# Designing a minibinder for a Saprospira sensory transduction regulator

The target is a bacterial sensory transduction regulator from Saprospira.

Target sequence: MKELADYQATIEAAIQKLGVDPKVCRTDKENRWHLHRGNAEIVVLLRESTTFEQKKRPSLVIVSPIVVVPAAIEARQELMELILKTNHQLITESFSMTREQAGHEVVYLSSTYFIEEMSEKEIEYSLSSQSYFALQFTSMLRKRFMGIDDKETAQKEHTPFKLDDE

Starting binder sequence: SYTLEEQERDLDAVFDVAEEADKGDAEDAAEEIISMLRSIIAKGGRRASHRVRLNLALMEMAGLEKVVKLLRGFQPD

Predicted starting complex, target first:
């Protein structure tokens, strides 16, 4: 069984291959990296969970905040239905929603893998795919539901959404 | 081999064609879109078929209703 540090190194090698310095994107929390692609944020997490039988299983989690849920009931219902229908088509990615500390709700795109089964190339591929689609979904849904044209503001700094489990 | 950058360019091109087709006569473009998607899958294999599914999901979220209806029978795998 590889140590957690070996998985950290593999993740960082994949991040480097995508053109990002891992030391710059690593946060003050161990095993968390923040990447950006235009206005899309990509949070990379290396987690370890212990099963009831004391088996440790390392997981790669890639999470991107996509769109703030509109307050208007009709728009909210439209967005929620769209998300549920889209999740039906997806294989490794899913949309989810959670409430932020400020009381508004945010839709996330996420994917989770057992990293034991992944090569550096597979991690690179997964990060690339997540970053591309996080940007596309963010741009599209913010335009559709918030009236924001993120493609024109892709170079603009963005305040990231806070994760509830911090 | 089929690079990540090439895959992204091809996915962008599909979406651009779909977006334009949805504004006009989508039926004329449906076979072209399917051909482009099949080419991506042929070059990129199973991983590319997952990205094609995401590309189709993006079209639906973008509200490209005419195009999505015409592509409903297409199976990426």
């Amino acid at each position: 069984m590889k140590e957690l540090a070996d998985y950290q190194a593999t993740i960082e090698a994949a991040i480097q291959k995508l053109g990002v310095d891992p030391k710059v994107c690593r946060t003050d929390k161990e095993n968390r990296w923040h990447l950006h692609r235009g206005n899309a944020e990509i949070v990379v997490l290396l987690r370890e969970s212990t099963t009831f039988e004391q088996k440790k299983r390392p997981s790669l989690v890639i999470v991107s905040p996509i769109v703030v849920v509109p307050a208007a009931i009709e728009a909210r219902q439209e967005l929620m239905e769209l998300i549920l229908k889209t999740n039906h088509q997806l294989i490794t990615e899913s949309f989810s929603m959670t409430r932020e500390q400020a009381g508004h709700e945010v839709v996330y795109l996420s994917s989770t893998y057992f990293i034991e089964e992944m090569s550096e190339k597979e991690i690179e591929y997964s990060l690339s795919s997540q970053s591309y689609f996080a940007l596309q979904f963010t741009s599209m849904l913010r335009k559709r539901f918030m009236g924001i044209d993120d493609k024109e503001t892709a170079q603009k700094e963005h305040t990231p959404f806070k994760l509830d489990d911090e | 081999s089929y690079t990540l950058e090439e895959q992204e360019r091809d996915l962008d091109a599909v979406f651009d064609v779909a977006e334009e087709a949805d504004k006009g006569d989508a039926e004329d473009a449906a076979e072209e879109i399917i051909s482009m998607l099949r080419s991506i899958i042929a070059k990129g294999g199973r991983r590319a078929s997952h990205r094609v599914r995401l590309n189709l999901a993006l079209m639906e979220m973008a509200g490209l209703e005419k195009v999505v209806k015409l592509l409903r029978g297409f199976q990426p795998d």

All structures and outcomes here are computed rather than measured, and real binding may differ.

## Helix 3 and the start of helix 1

What happens when the binder's leucine 54, in helix 3, changes to serine?

Result: Predicted affinity falls sharply. Leu54 rests against the target's Leu90, Glu93, Phe133 and Phe137, while the serine candidate finds no reliable placement. In this setting, a small polar side chain probably covers too little of that largely oily patch.

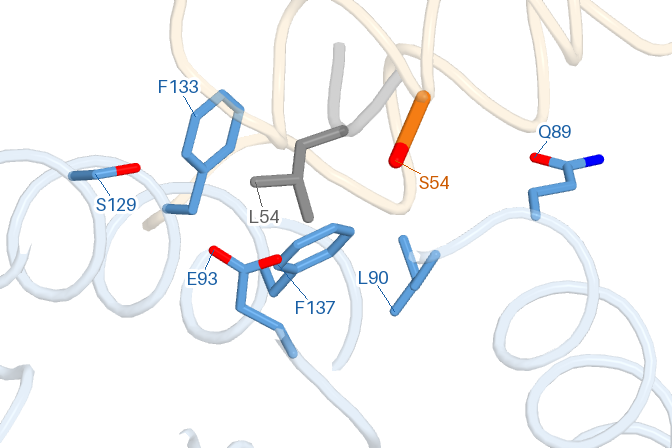
Leucine 54 to serine, overlaid on the earlier pose near target Leu90, Phe133 and Phe137, with the old side chain gray, the new one orange and target residues blue. Here and below, any dashes link polar atoms that lie close in one sampled model; the text follows the consensus of the predictions, so the two can differ.

How does changing leucine 4 to phenylalanine, in helix 1, affect the binder?

Result: The candidate is predicted to bind more tightly and becomes the running best. The ring keeps leucine's contacts with the target's Glu124 and Tyr125 and also reaches Leu18 and Ser128, so its broader surface probably helps. The binder also gains hydrogen bonds from the Ala48 backbone to target Tyr125 and from Arg51 to target Ser128.

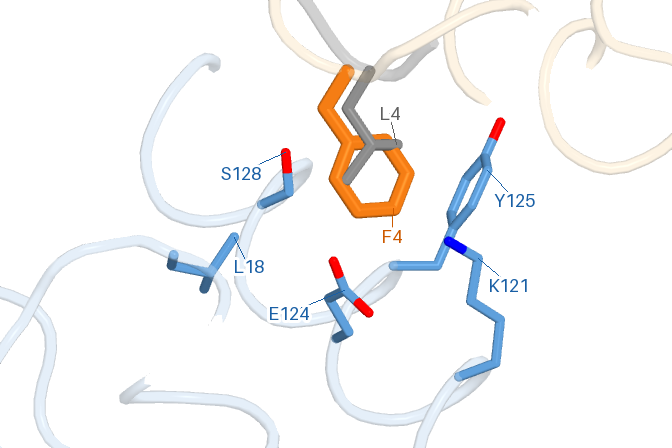
Leucine 4 to phenylalanine, beside target Leu18, Glu124, Tyr125 and Ser128.

With Phe4 in place, what does leucine 54 to serine do?

Result: Predicted affinity again drops steeply. Leu54 lies against the target's Leu90, Phe133 and Phe137, and with serine the binding arrangement becomes uncertain. Phe4 apparently cannot make up for that lost packing.

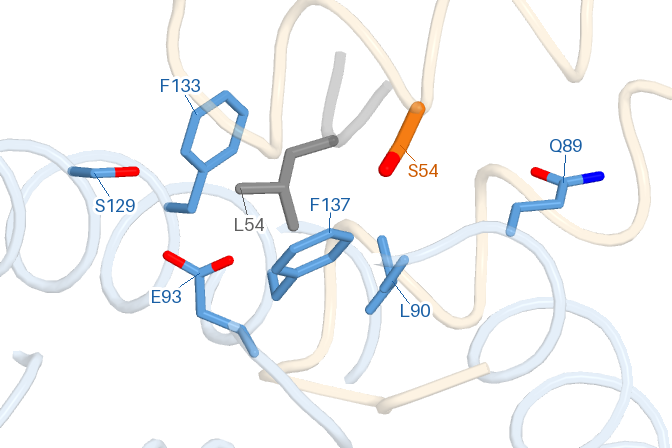
Leucine 54 to serine, overlaid on the earlier pose near target Leu90, Phe133 and Phe137.

What follows from changing arginine 51 to glutamate in helix 3?

Result: The binder is predicted to bind far more weakly. Arg51 hydrogen-bonds to the target's Ser128 and Tyr125 backbone and lies along Tyr125, Ser129 and Phe133. The shorter, oppositely charged glutamate yields no dependable pose, suggesting that this version of the binder relies on those interactions.

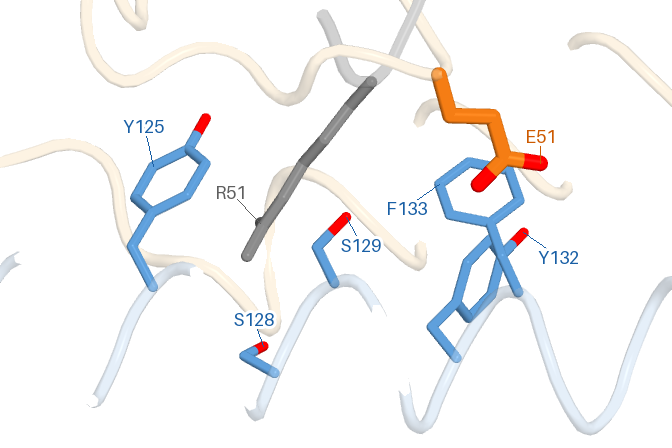
Arginine 51 to glutamate, overlaid on the earlier pose near target Tyr125, Ser128 and Phe133.

## Along helix 3

How does the binder fare with alanine 48 to serine, arginine 53 to lysine and leucine 54 to phenylalanine together?

Result: There is a large fall in predicted affinity. In the running best, the Ala48 backbone bonds to target Tyr125, Arg53 touches target Ile91, and Leu54 meets the target's oily patch. The candidate cannot be placed with confidence. A ring at 54 may crowd the patch, but no single replacement can be blamed.

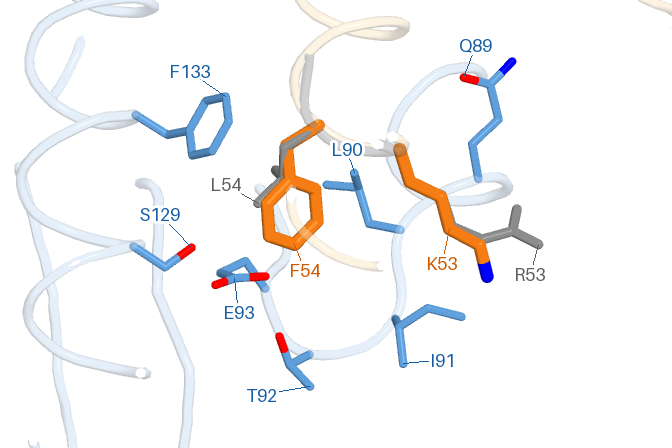
Leucine 54 to phenylalanine and arginine 53 to lysine, overlaid on the earlier pose near target Ile91 and Phe133.

What is the effect of asparagine 55 to leucine?

Result: Predicted affinity rises, and this becomes the running best. Asn55 only grazes the target's Phe133, whereas leucine settles against it, plausibly because a hydrocarbon suits the ring better than an amide does. The binder's Met61 also reaches target Met140, while its Phe15 leaves Met140 and its Ala57 leaves target Phe137.

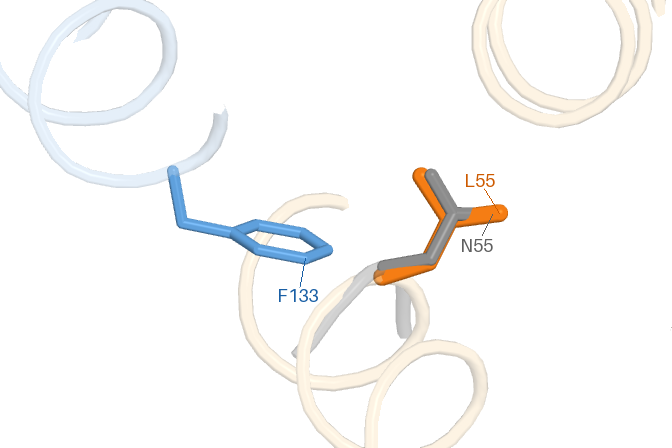
Asparagine 55 to leucine, beside target Phe133.

What comes of combining alanine 48 to leucine, leucine 54 to phenylalanine and methionine 61 to lysine?

Result: Much weaker binding is predicted. Beforehand, Ala48 bonds through its backbone to target Tyr125, Leu54 touches target Glu93 and Phe133, and Met61 fills a pocket lined by the target's Leu82, Ile83, Thr86, Phe95, Phe137, Met140 and Leu141. Afterwards, no convincing pose emerges. Burying lysine's charge there is probably costly, though the other replacements may contribute.

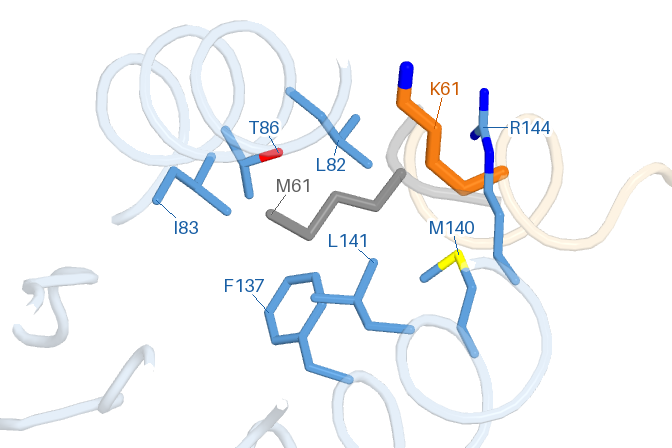
Methionine 61 to lysine, among target Leu82, Phe137, Met140 and Leu141.

What about arginine 47 to serine, histidine 50 to tryptophan and leucine 54 to glutamate?

Result: Predicted affinity holds about level, and the running best stays. Ser47 still touches target Tyr125 but loses the backbone hydrogen bond. Trp50 leans on the target's Ile91 and Thr92, which histidine only brushes. Glu54 hydrogen-bonds to the backbone of those loop residues, but sits near the like-charged target Glu93. The binder's Arg51 and Leu55 lose touch with target Phe133, so gains and losses may cancel.

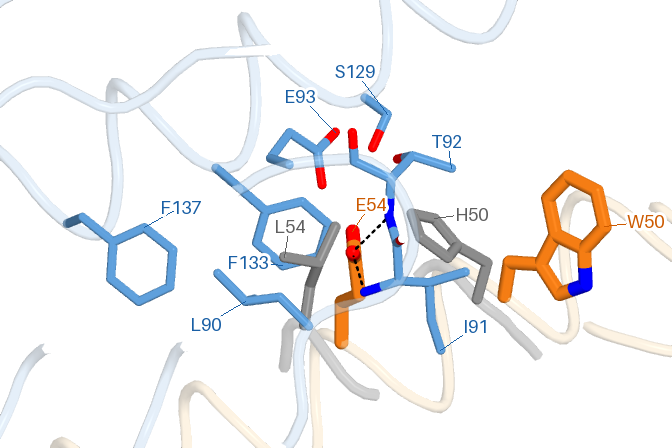
Leucine 54 to glutamate and histidine 50 to tryptophan, beside target Ile91, Thr92 and Glu93.

## Charged positions in helices 1 and 3

What does glutamate 8 to leucine do in helix 1?

Result: The candidate is predicted to bind more weakly. Leucine keeps the contact with target Tyr132 but cannot form glutamate's salt bridge to target Arg37, the likely cause. Neighbouring contacts also shift, with the binder's Leu11 coming away from Tyr132.

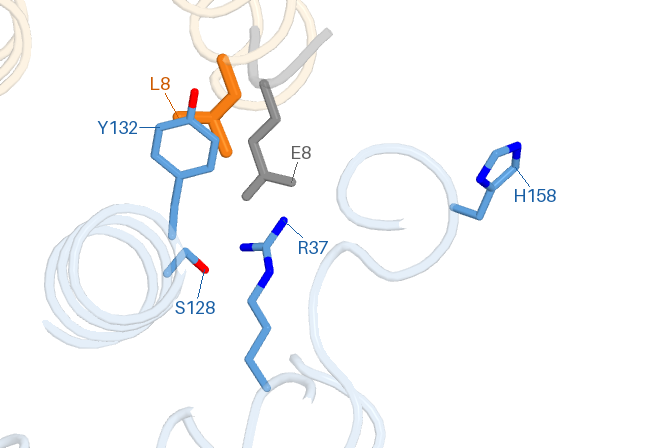
Glutamate 8 to leucine, beside target Arg37 and Tyr132.

How do arginine 51 to glutamate, leucine 55 to lysine and glutamate 60 to serine act together?

Result: Predicted affinity falls a long way. The replacements remove Arg51, which bonds to the target's Tyr125 and Ser128, Leu55, which covers its Phe133, and Glu60, which bonds to its Gln89. The model settles on no trustworthy arrangement, and their separate effects are unclear.

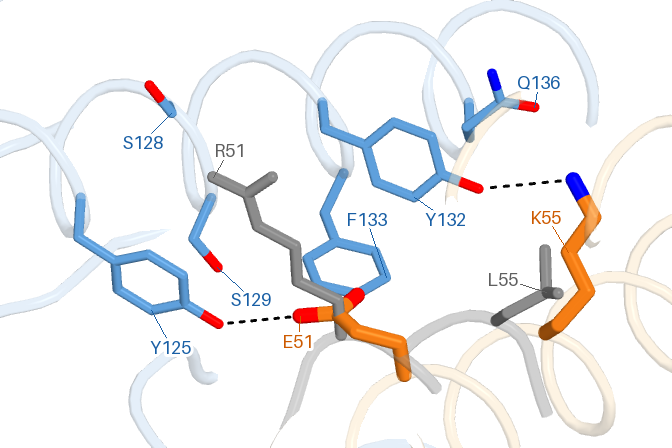
Arginine 51 to glutamate and leucine 55 to lysine, overlaid on the earlier pose near target Tyr125 and Phe133.

What happens with arginine 51 to glutamate alone, now that the binder carries Leu55?

Result: Predicted affinity is essentially unchanged, so the running best is kept. Glu51 gives up the hydrogen bonds to the target's Tyr125 and Ser128, forms one to Ser129 and still touches Phe133. Leu55 seems to make this replacement tolerable, although it loses its own contact with Phe133, so the contacts do not show how. The previous candidate's fall evidently involves Lys55, Ser60 or both.

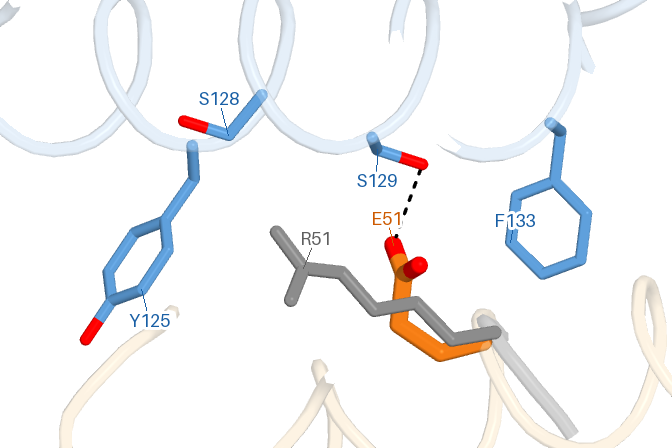
Arginine 51 to glutamate, beside target Tyr125, Ser129 and Phe133.

## Positions across the three helices

What is the effect of aspartate 28 to glutamate in helix 2?

Result: The candidate is predicted to bind about as tightly and is not carried forward. Neither side chain makes lasting contact with the target, and the charge stays the same.

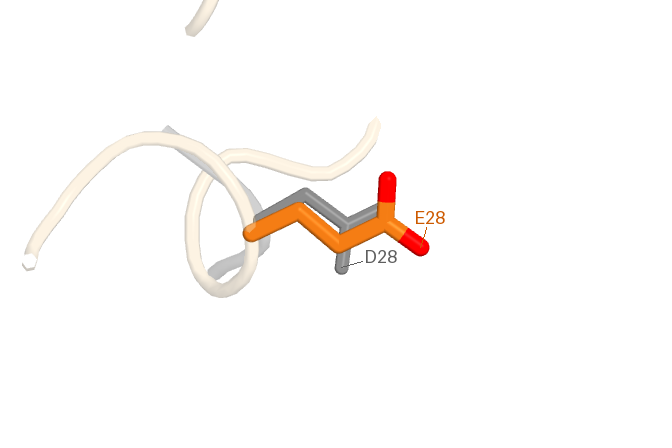
Aspartate 28 to glutamate, with no target residue near enough to show.

How does the binder respond to arginine 53 to glutamate in helix 3?

Result: Predicted affinity falls steeply. Both side chains touch the target's Ile91. Elsewhere, the binder's Met61 loses target Ile83 and its Arg72 gains a hydrogen bond to target Gln89. These shifts hardly explain so large a loss. A negative charge may be unwelcome beside this target loop, which carries Glu93.

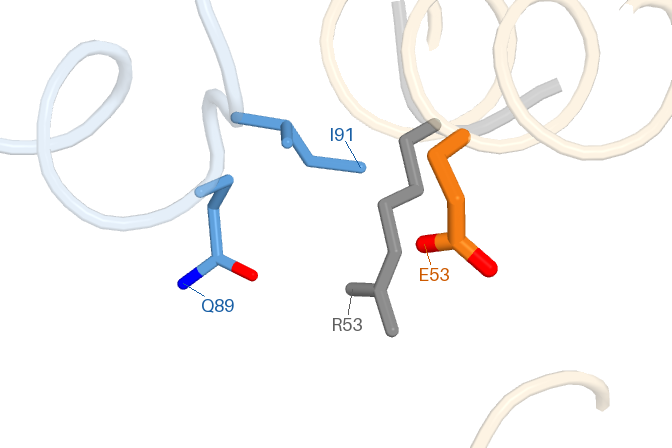
Arginine 53 to glutamate, beside target Gln89 and Ile91.

What follows from glutamine 7 to methionine in helix 1, with arginine 51 to glutamate and leucine 54 to serine in helix 3?

Result: Predicted affinity rises, making this the running best. Met7 lies against target Tyr125, which glutamine scarcely reaches. Glu51 also touches Tyr125 and hydrogen-bonds to target Ser129, despite sitting near the negative target Glu93. Ser54 keeps a contact with target Phe133, while Leu55 loses its own. The binder's Phe4 moves from the target's Leu18 and Glu124 toward Ser129 and Tyr132.

Better packing around Tyr125 may help, but no replacement can be credited alone. Glu51 and Ser54 each cause large predicted losses in earlier designs, so their effects appear to depend on their neighbours.

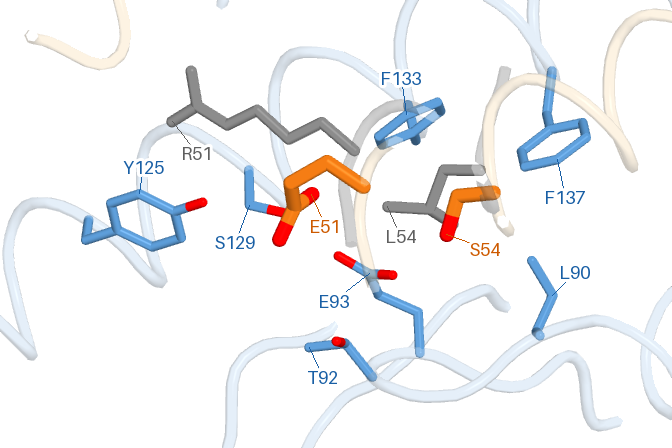
Arginine 51 to glutamate and leucine 54 to serine, near target Glu93, Tyr125, Ser129 and Phe133.

What does glutamate 6 to aspartate do in helix 1?

Result: Predicted affinity stays much the same, and the running best stands. Neither acid engages the target steadily, so the shorter chain probably matters little.

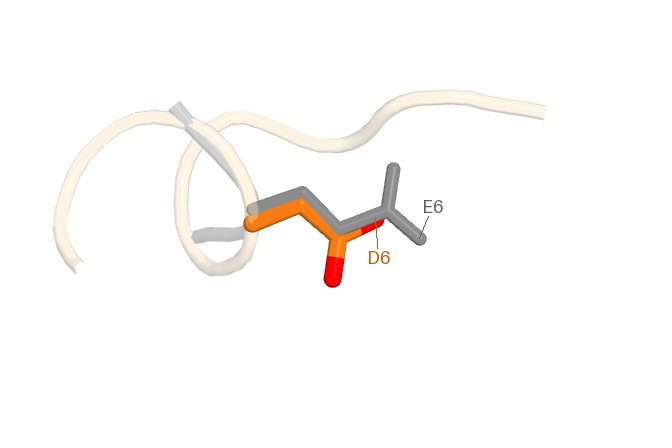
Glutamate 6 to aspartate, with no target residue near enough to show.

What happens on changing arginine 53 to alanine in helix 3?

Result: Predicted binding is about as tight as before, and the replacement is not kept. Alanine still touches target Ile91. Arginine thus seems dispensable here, suggesting that the earlier loss with glutamate comes from adding a negative charge.

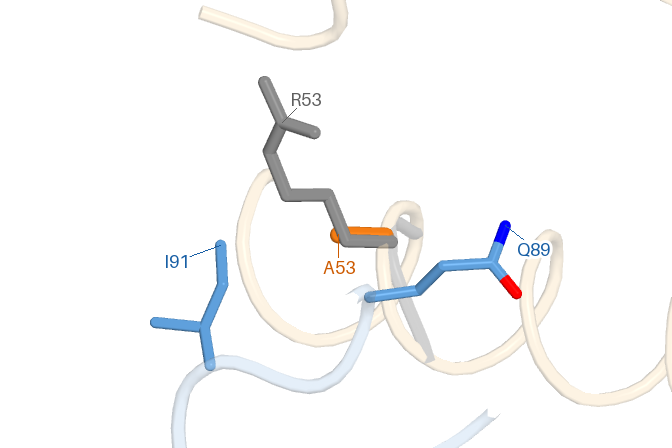
Arginine 53 to alanine, beside target Gln89 and Ile91.

## What this target wants from a binder

The best design carries Phe4, Met7, Glu51, Ser54 and Leu55. It has a confidently modelled interface and is predicted to bind far more tightly than the starting binder.

Its sequence: SYTFEEMERDLDAVFDVAEEADKGDAEDAAEEIISMLRSIIAKGGRRASHEVRSLLALMEMAGLEKVVKLLRGFQPD

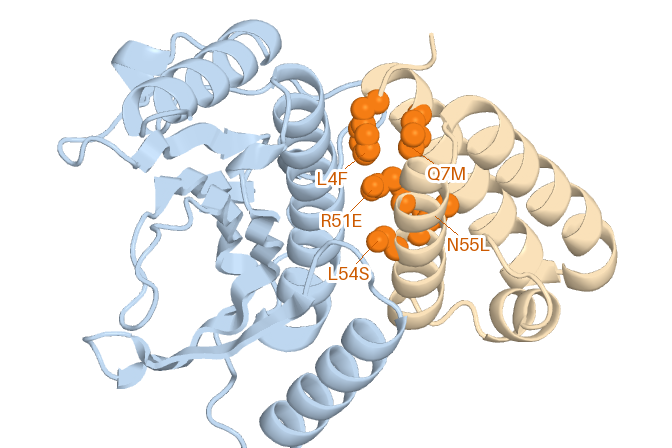
The final complex, with the target pale blue, the binder pale orange and the changed side chains as orange spheres.

In binder helix 1, the predictions favor an aromatic ring at 4 against the target's Tyr125 and Tyr132, and an acid at 8 paired with target Arg37. Methionine suits position 7 as part of a combination. The binder's Leu11 and Asp12, never varied, also engage Tyr132.

In helix 3, the modelled interface places hydrophobic Leu58 and Met61 against the target's Phe137 and Met140, with Glu60 bonded to the target's Lys85 and Gln89. Leucine is favored over asparagine at 55, though its contact with target Phe133 does not persist. Positions 51 and 54 are best chosen with their neighbours: Arg51 and Leu54 are favored early, while Glu51 and Ser54 work together alongside Met7 and Leu55.

The predictions argue against removing the acid at 8 or adding one at 53. Phenylalanine at 54, lysine at 55 or 61 and serine at 60 also warrant caution, though each appears only in combinations with much lower predicted affinity.